# Tuning an antibody against ribosomal protein bS16

The starting design is an antibody Fv that sits against small ribosomal subunit protein bS16 from Ruthia magnifica subsp. Calyptogena magnifica. Every structure and binding effect described here is computed, not measured.

Target sequence: MVKIRLARGGAKKKPFYLIVATDSRKRRDSGYYIERLGYFNPVAHGQEVRLTIEKDRFAYWTSKGAQISDRVKQLVKEFKDPSIYEKRVAT

Starting design: VH: EVQLVQSGAEVKKPGSSVKVSCKASGGSISYAVINWVRQAPGQGLEWMGGIRPSYDLLNYAQKFQGRVTITADESTSTAYMELSSLRSEDTAVYFCARTLKSPTDSEDIWGQGTMVTVSS VL: QSVLTQPPSASGTPGLRVTISCSGSSSNIGGSLINWYQHLPGTAPKLLIHSFWLRASGVPDRFSGSKSGTSASLAISGLQSEDEADYYCAADLASMNSLVFGGGTKLTVL

The two are predicted to dock like this:
């Protein structure tokens, strides 16, 4: 069974996240993943990219029945409609 | 630890093909990414393509699309790269590399390299 | 050539610090991660840094990576004569197993 979830990378003071397809048969704490589907930098500024999603590869895994975590579902919404993020930051 | 052993050096004529093998010992290739990278004399490293055998995920660099074929045999823990329609510009050292990727660690093991010389 | 631009050469003094730059673009490396490789002539390449700044297993602390905007840097402190090698940045693109190498930087230790 494949799950699409966030995996934390980076240093303690410079976090970033990968959106990954993972094999549920592997131990979670081993950290190994099948495929990277995106990148999320919550502290992006300037010309840094905040969020990317590989649409075709994401759709492939969802068509195969992959379970999507709640955090990834939120990021997919933000990727499709960036005004969600702009409203949150403005308030 | 895992080691990658590549097939021996080859001398080929233009227009022929070469198939380089990459055998893993002490571990499996099934859940790893196997990448192929070459270096021509006086040139930098150049990625040719890669395969993830357990998931049958395969990708080629655009430059080599149509001339390169990458395969893997999980039962023998061996990956193969075949380059066809060889030209003198394909003279290079060809490396295989096994990578287990994670967000916090990356295990990266390289084969010793295979010299392929293309000359008439 | 490659979407990643490196200076073709760099030099440093033993015991001091040297940096090697790697410039990309937001349109091509958005969502990608940057790795650094060391390549000694006659040997296989060796992964030093993955994911911009994470050291690979067994790599000494004097090697470090950093990121700013669409650029990444490799820093080598306490420079040693055996650090003389070619250094490559590479974009680890979000699609499975797609790598794009920079042109490489030849480091001379004087």
């Amino acid at each position: 069974m494949v799950k699409i979830r966030l995996a934390r990378g980076g240093a303690k003071k410079k976090p970033f996240y990968l959106i990954v397809a993972t094999d549920s048969r592997k131990r979670r704490d081993s950290g190994y993943y099948i495929e990277r589907l995106g990148y999320f930098n919550p502290v992006a500024h300037g010309q840094e990219v905040r969020l990317t999603i590989e649409k075709d590869r994401f759709a492939y895994w969802t068509s195969k029945g992959a379970q999507i975590s709640d955090r990834v579902k939120q990021l997919v919404k933000e990727f499709k409609d960036p005004s969600i993020y702009e409203k949150r930051v403005a308030t | 630890e895992v080691q990658l052993v590549q097939s021996g050096a080859e001398v080929k004529k233009p227009g022929s093909s070469v198939k380089v093998s990459c055998k893993a010992s002490g571990g499996s290739i099934s859940y790893a990414v196997i990448n192929w990278v070459r270096q021509a004399p006086g040139q930098g490293l150049e990625w040719m393509g890669g395969i993830r055998p357990s998931y049958d995920l395969l990708n080629y660099a655009q430059k080599f699309q149509g001339r390169v074929t990458i395969t893997a045999d999980e039962s023998t823990s061996t990956a193969y790269m075949e380059l066809s329609s060889l030209r003198s510009e394909d003279t290079a050292v060809y490396f295989c590399a096994r990578t287990l990727k994670s967000p916090t660690d990356s295990e990266d093991i390289w084969g010793q390299g295979t010299m392929v010389t293309v000359s008439s | 050539q490659s979407v990643l631009t490196q200076p073709p050469s760099a030099s440093g003094t033993p015991g001091l610090r040297v940096t090697i730059s790697c410039s990309g673009s937001s349109s091509n490396i958005g969502g990608s991660l940057i790795n650094w490789y060391q390549h000694l002539p006659g040997t296989a390449p060796k992964l030093l840094i993955h994911s911009f700044w994470l050291r690979a297993s067994g790599v000494p602390d004097r090697f470090s990576g950093s990121k700013s905007g669409t650029s990444a840097s490799l820093a080598i402190s306490g420079l040693q004569s055996e650090d003389e090698a070619d250094y490559y940045c590479a974009a680890d693109l979000a699609s499975m197993n797609s790598l794009v190498f920079g042109g490489g930087t030849k480091l001379t230790v004087l």

Residues are numbered sequentially along each chain. Heavy-chain CDR-H3 lies along target Y32 and Y33, while CDR-H2 meets target D23 and I34. Light-chain CDR-L1 and CDR-L2 share target F16, and CDR-L3 hydrogen-bonds to target R36. Each variant is built on the running best, initially this design, and compared with it.

## Heavy-chain K101→Q + light-chain W53→S

What follows from removing a CDR-H3 charge and a CDR-L2 ring?

Prediction: The pair is tolerated, leaving the running best unchanged. Glutamine keeps lysine's packing and backbone hydrogen bond with target Y33, neither of which requires a charge. Serine gives up tryptophan's contacts with target G10, K14 and F16, but light-chain F52 now meets that phenylalanine.

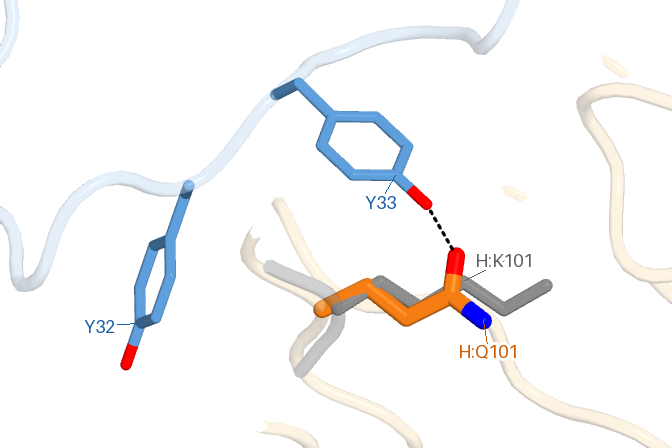
Heavy-chain K101→Q beside target Y32 and Y33, with the old side chain gray, the new one orange and target residues blue. Each close-up shows one of several predicted models, with close polar atoms joined by dashes; the description keeps to bonds found in a majority of the models.

## Heavy-chain Y55→Q + light-chain L54→F

How does losing a ring in CDR-H2 and gaining one in CDR-L2 play out?

Prediction: Computed binding goes down, and the complex cannot be modelled reliably. The tyrosine hydrogen-bonded to target D23 and packed against target I34, while the leucine touched target G10. Either mutation could be responsible, and neither is kept.

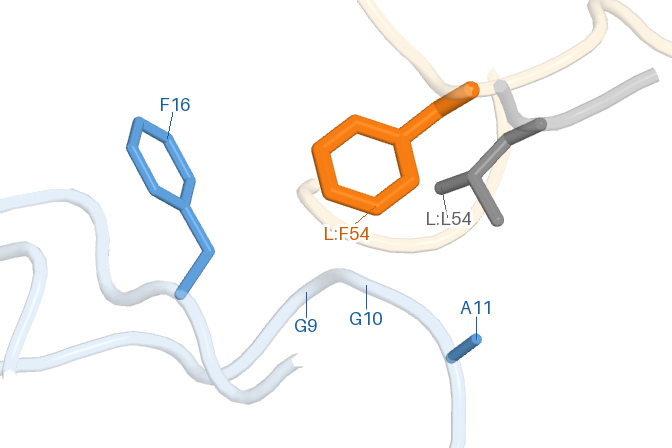
Light-chain L54→F near target G9, G10, A11 and F16.

## Heavy-chain L100→I + light-chain S32→D

Does reshaping a CDR-H3 leucine while adding a CDR-L1 acid matter?

Prediction: Computed binding is about level, so neither mutation is adopted. Isoleucine, similarly sized and hydrophobic, rests against target Y32 as leucine did. The serine had no steady partner, and aspartate only grazes target R36.

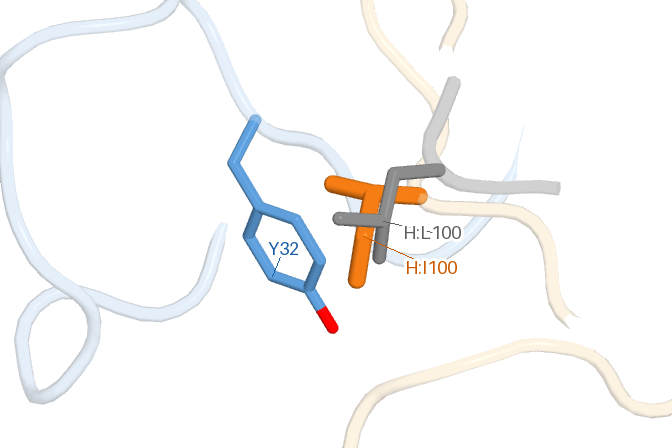
Heavy-chain L100→I beside target Y32.

## Heavy-chain Y31→H + light-chain L33→S

What do smaller, more polar residues do in CDR-H1 and CDR-L1?

Prediction: They are expected to impair binding, and no dependable pose emerges. The tyrosine lay against target K26, and the leucine against target F16, L18, R36 and Y39. Serine plausibly cannot cover that largely hydrophobic patch, though its effect is not isolated. Both mutations are dropped.

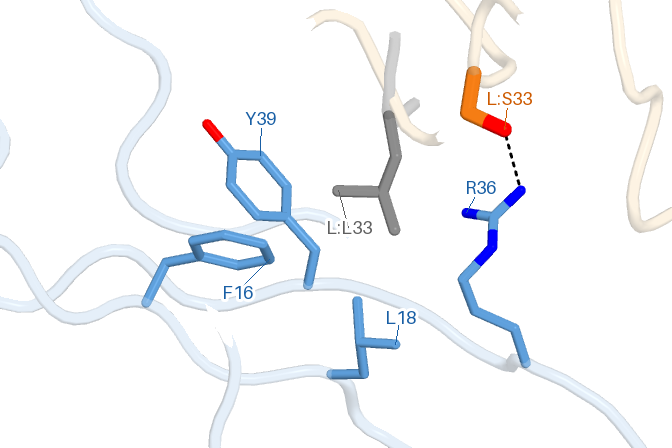
Light-chain L33→S with target F16, L18, R36 and Y39.

## Light-chain W53→S

How does this CDR-L2 mutation behave alone?

Prediction: It is tolerated, and the starting design stays the running best. Serine merely brushes target A11, while light-chain F52 again contacts target F16. The neighbouring ring may compensate for the missing tryptophan.

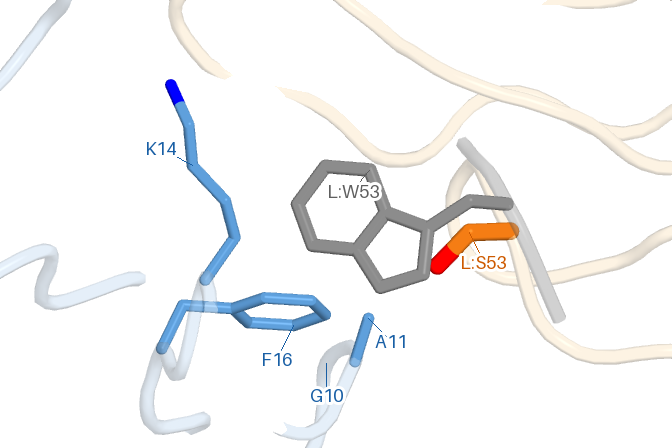
Light-chain W53→S near target G10, A11, K14 and F16.

## Heavy-chain Y31→E + light-chain G31→M

What comes of an acid in CDR-H1 and a long hydrophobic side chain in CDR-L1?

Prediction: Computed binding hardly moves, and the pair is not kept. Glutamate replaces ring packing on target K26 with a salt bridge, and methionine settles against target V49, which glycine scarcely reached. Exposed salt bridges often gain little because water competes for both charges.

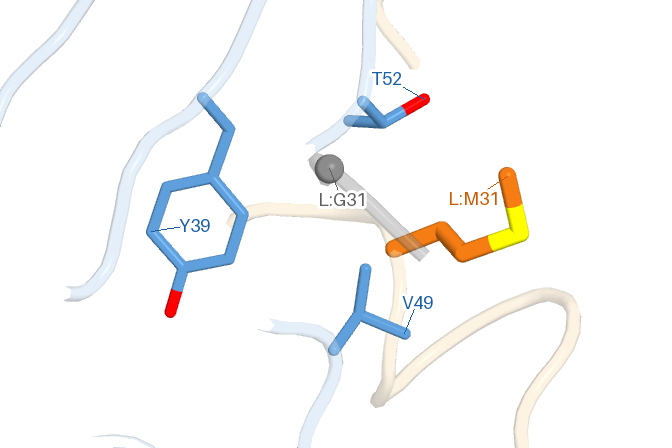
Light-chain G31→M with target Y39, V49 and T52.

## Light-chain L33→V + A94→L

What if a CDR-L1 side chain shrinks while one in CDR-L3 grows?

Prediction: The combination is damaging and is discarded, with its placement left uncertain. Valine may be too short for the patch around target F16 and L18, as serine may have been. Alternatively, leucine may crowd target E54, where alanine fitted.

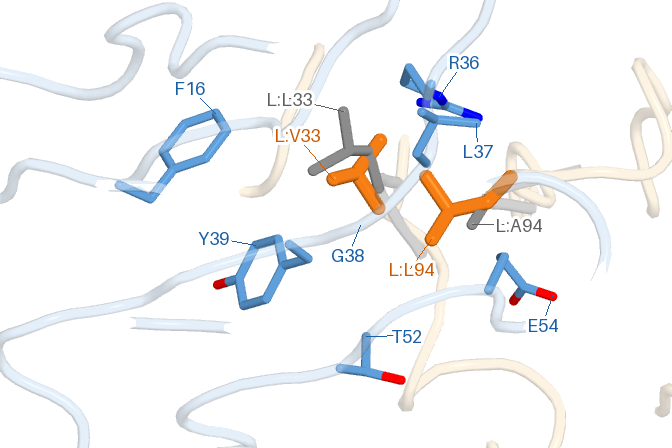
Light-chain L33→V + A94→L with target F16, R36, Y39 and E54 among the residues drawn.

## Light-chain L54→N + S95→Q

How do amides fare in CDR-L2 and CDR-L3?

Prediction: Computed binding goes up, making this the running best. Asparagine trades leucine's packing on target G10 for a faint touch on target G9, and glutamine, like serine, only skims target E54. Elsewhere, heavy-chain L57 gains contact with target W61. These modest shifts do not clearly explain the gain.

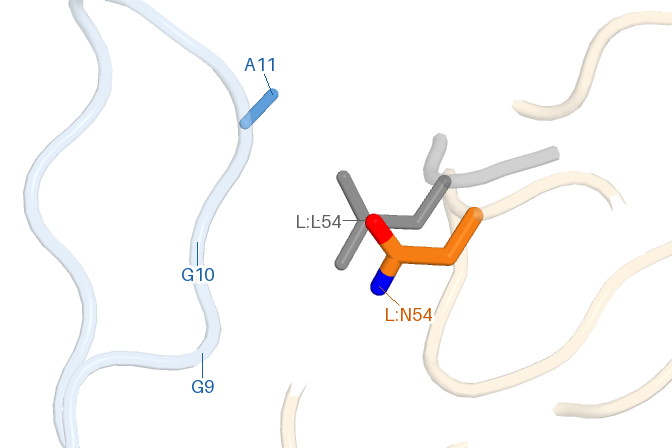
Light-chain L54→N near target G9, G10 and A11.

## Heavy-chain Y55→K

Can lysine stand in for this CDR-H2 tyrosine?

Prediction: Computed binding falls sharply, with no trustworthy pose, so tyrosine stays. Lysine could in principle pair with target D23. Tyrosine, however, offers that residue a hydroxyl while its ring packs against both it and target I34, a dual role that a flexible chain probably cannot fill.

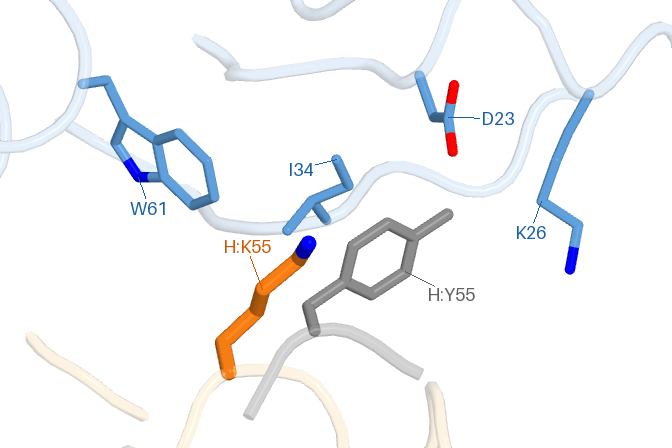
Heavy-chain Y55→K with target D23, K26, I34 and W61.

## Heavy-chain Y55→Q + light-chain W53→K

What happens when CDR-H2 and CDR-L2 each exchange a ring for a polar chain?

Prediction: The pair is severely damaging and is set aside, again without a reliable pose. The tryptophan covered target G10, A11 and F16, though serine was tolerated there earlier. Suspicion falls more on losing the tyrosine beside target D23 and I34, since every variant lacking it fares worse.

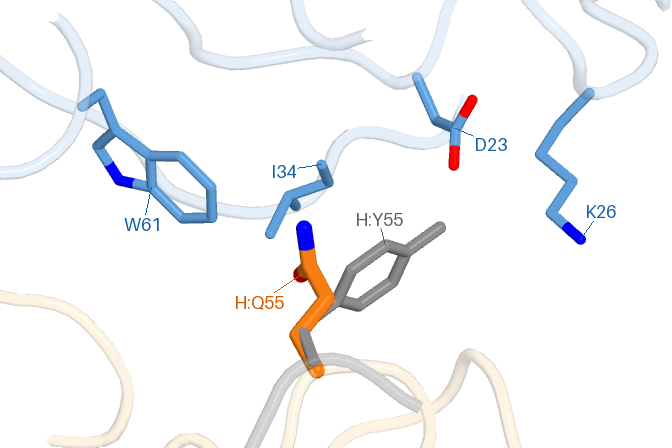
Heavy-chain Y55→Q, laid onto the earlier design's pose, with target D23, K26, I34 and W61.

## Heavy-chain S102→M + light-chain G30→L

What does added hydrophobic bulk do in CDR-H3 and CDR-L1?

Prediction: It is expected to impair binding greatly, so the running best stands. Leucine keeps glycine's backbone hydrogen bond to target Y39 and adds packing on target E48 and V49. Methionine, however, loses serine's contact with target Y32. Hydrogen bonds from heavy-chain E107 to target Y32 and heavy-chain Y31 to target K26 also vanish. These losses apparently outweigh the light-chain gains.

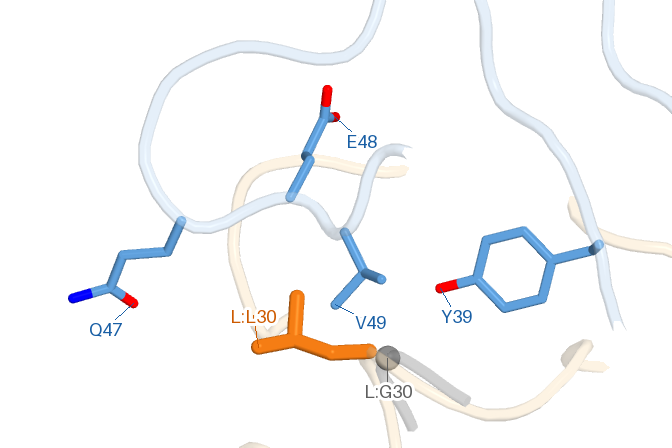
Light-chain G30→L with target Y39, Q47, E48 and V49.

## Light-chain A94→N

Does this CDR-L3 position suit a polar side chain?

Prediction: Computed binding goes down, and alanine is retained. Asparagine preserves the packing on target R36 and E54 and hydrogen-bonds to both, but heavy-chain L57 leaves target W61. The new bonds may not repay the cost of shedding water, or the extra bulk may shift the antibody.

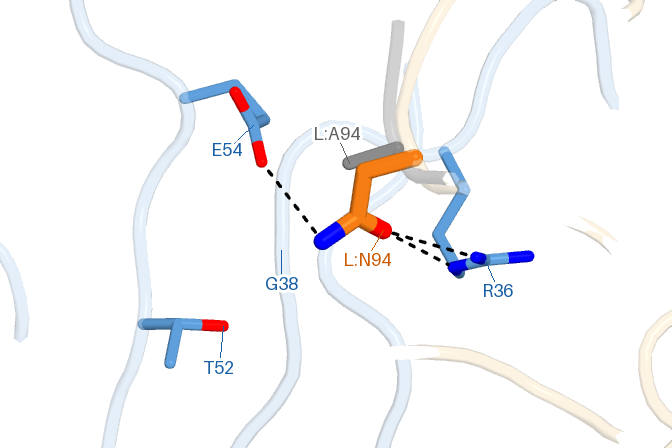
Light-chain A94→N with target R36, G38, T52 and E54.

## Heavy-chain L100→W + light-chain D92→E

What results from larger residues of similar chemistry in CDR-H3 and CDR-L3?

Prediction: Computed binding drops steeply, and neither is kept. Tryptophan still meets target Y32, and glutamate keeps the backbone hydrogen bond to target R36. Yet heavy-chain K101 loses its backbone bond to target Y33, and heavy-chain S102 and P103 slip off target Y32 and Y33, respectively. Added bulk at either site may displace CDR-H3.

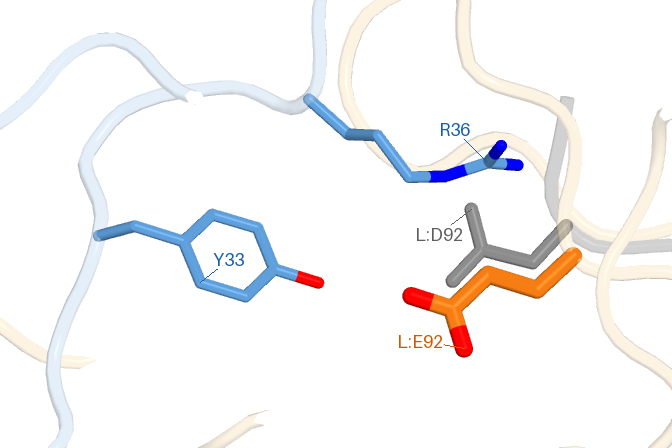
Light-chain D92→E with target Y33 and R36.

## Heavy-chain S102→E + light-chain G31→P

How do a CDR-H3 acid and a CDR-L1 proline work together?

Prediction: They are damaging and are not carried forward. Proline, like glycine, makes only glancing contact with target R36, Y39 and T52. Glutamate abandons target Y32, and heavy-chain E107 loses its hydrogen bond to that residue. The same happened with methionine, suggesting that heavy-chain position 102 needs to stay small.

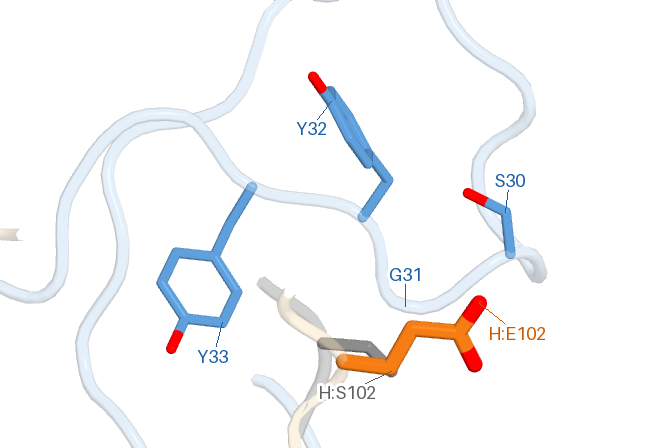
Heavy-chain S102→E with target S30, G31, Y32 and Y33.

## Heavy-chain L57→E + L100→I

What does a CDR-H2 acid do alongside the CDR-H3 isoleucine?

Prediction: Computed binding plunges, no convincing pose is found, and both leucines stay. Isoleucine beside target Y32 was tolerated in an earlier pair, so glutamate is the likelier cause. It replaces a hydrophobic contact on target W61 with a negative charge near target E35.

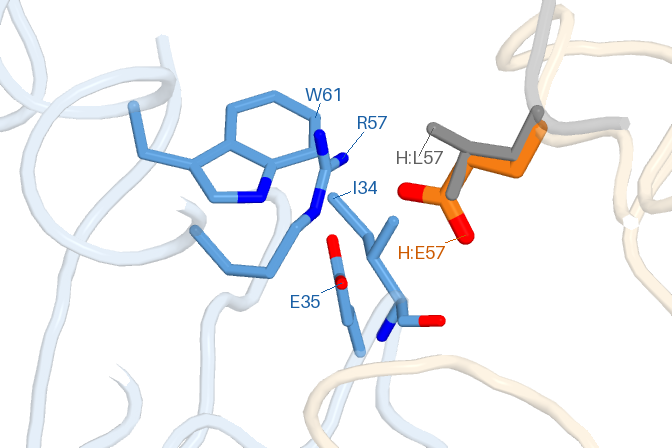
Heavy-chain L57→E, laid onto the earlier design's pose, with target I34, E35, R57 and W61.

## Heavy-chain L57→M + light-chain G31→P

How does a CDR-H2 methionine combine with the CDR-L1 proline?

Prediction: The pair is advantageous and becomes the running best. Methionine, still hydrophobic, packs on target E35 where leucine met target W61. Proline now rests on target T52 and makes a backbone hydrogen bond to target R36, perhaps by stiffening its loop. Light-chain N54 also bonds to the backbone of target G9. Neither mutation can be credited alone.

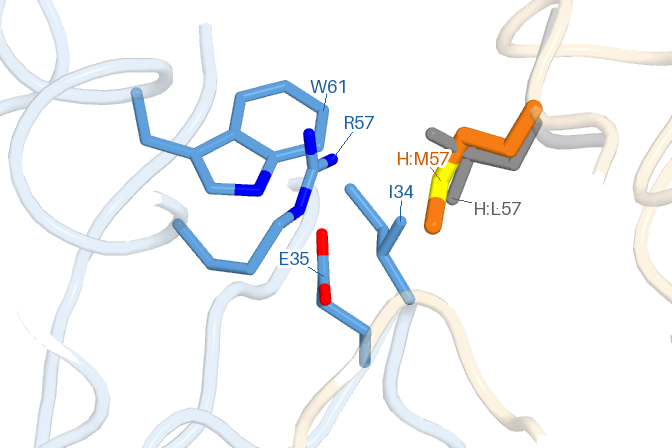
Heavy-chain L57→M with target I34, E35, R57 and W61.

## Heavy-chain R52→L

What happens when a CDR-H2 arginine turns hydrophobic?

Prediction: The mutation is expected to improve binding and joins the running best. Leucine forfeits arginine's hydrogen bonds to the backbone of target Y33 and I34 but still packs against the isoleucine. Heavy-chain M57 now reaches target I34 and W61, and heavy-chain Y55 packs on target D23. Removing a long, charged side chain may let this hydrophobic cluster close up.

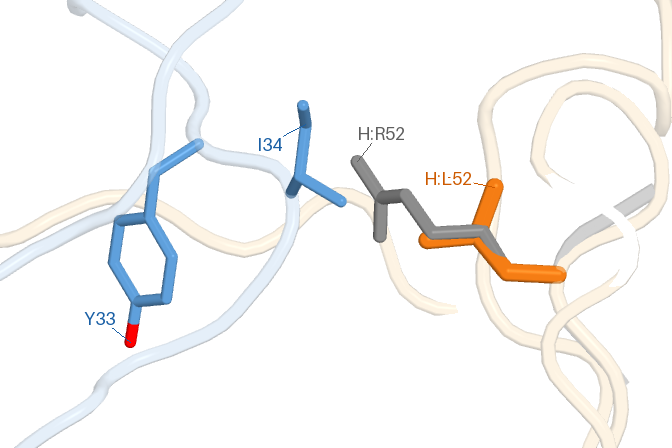
Heavy-chain R52→L beside target Y33 and I34.

## What this target wants from a binder

The overall best carries heavy-chain R52→L + L57→M and light-chain G31→P + L54→N + S95→Q. Its interface is modelled with confidence, and its computed binding is far above that of the starting design.

Final design: VH: EVQLVQSGAEVKKPGSSVKVSCKASGGSISYAVINWVRQAPGQGLEWMGGILPSYDMLNYAQKFQGRVTITADESTSTAYMELSSLRSEDTAVYFCARTLKSPTDSEDIWGQGTMVTVSS VL: QSVLTQPPSASGTPGLRVTISCSGSSSNIGPSLINWYQHLPGTAPKLLIHSFWNRASGVPDRFSGSKSGTSASLAISGLQSEDEADYYCAADLAQMNSLVFGGGTKLTVL

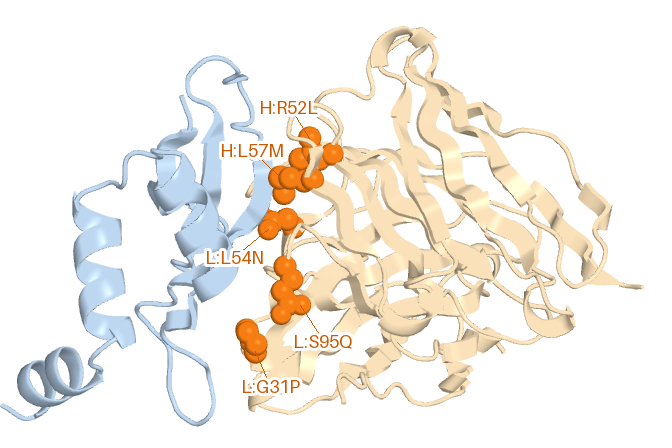
The final complex, with the target pale blue, the binder pale orange and side chains that differ from the start as orange spheres.

The predictions favor a hydrophobic CDR-H2 around target I34 and W61: leucine at heavy-chain 52, methionine at 57, and tyrosine at 55, which also hydrogen-bonds to target D23. Along target Y32 and Y33, they favor a medium aliphatic residue at heavy-chain 100 and a small serine at 102, with the backbone bond from heavy-chain 101 and the side-chain bond from heavy-chain E107 intact.

On the light chain, the predictions favor leucine at 33 against target F16 and L18, and alanine at 94 beside target R36 and E54. Light-chain P31, N54 and Q95 belong to the favored design, though each arrived with another mutation. Light-chain 53 can spare its ring, at least with light-chain F52 next door.

The predictions argue against replacing heavy-chain Y55, putting an acid at heavy-chain 57, or adding bulk that may pull CDR-H3 off the target's tyrosines. Extra hydrogen bonds and salt bridges do not by themselves raise computed binding, so each is best weighed against the packing it might disturb.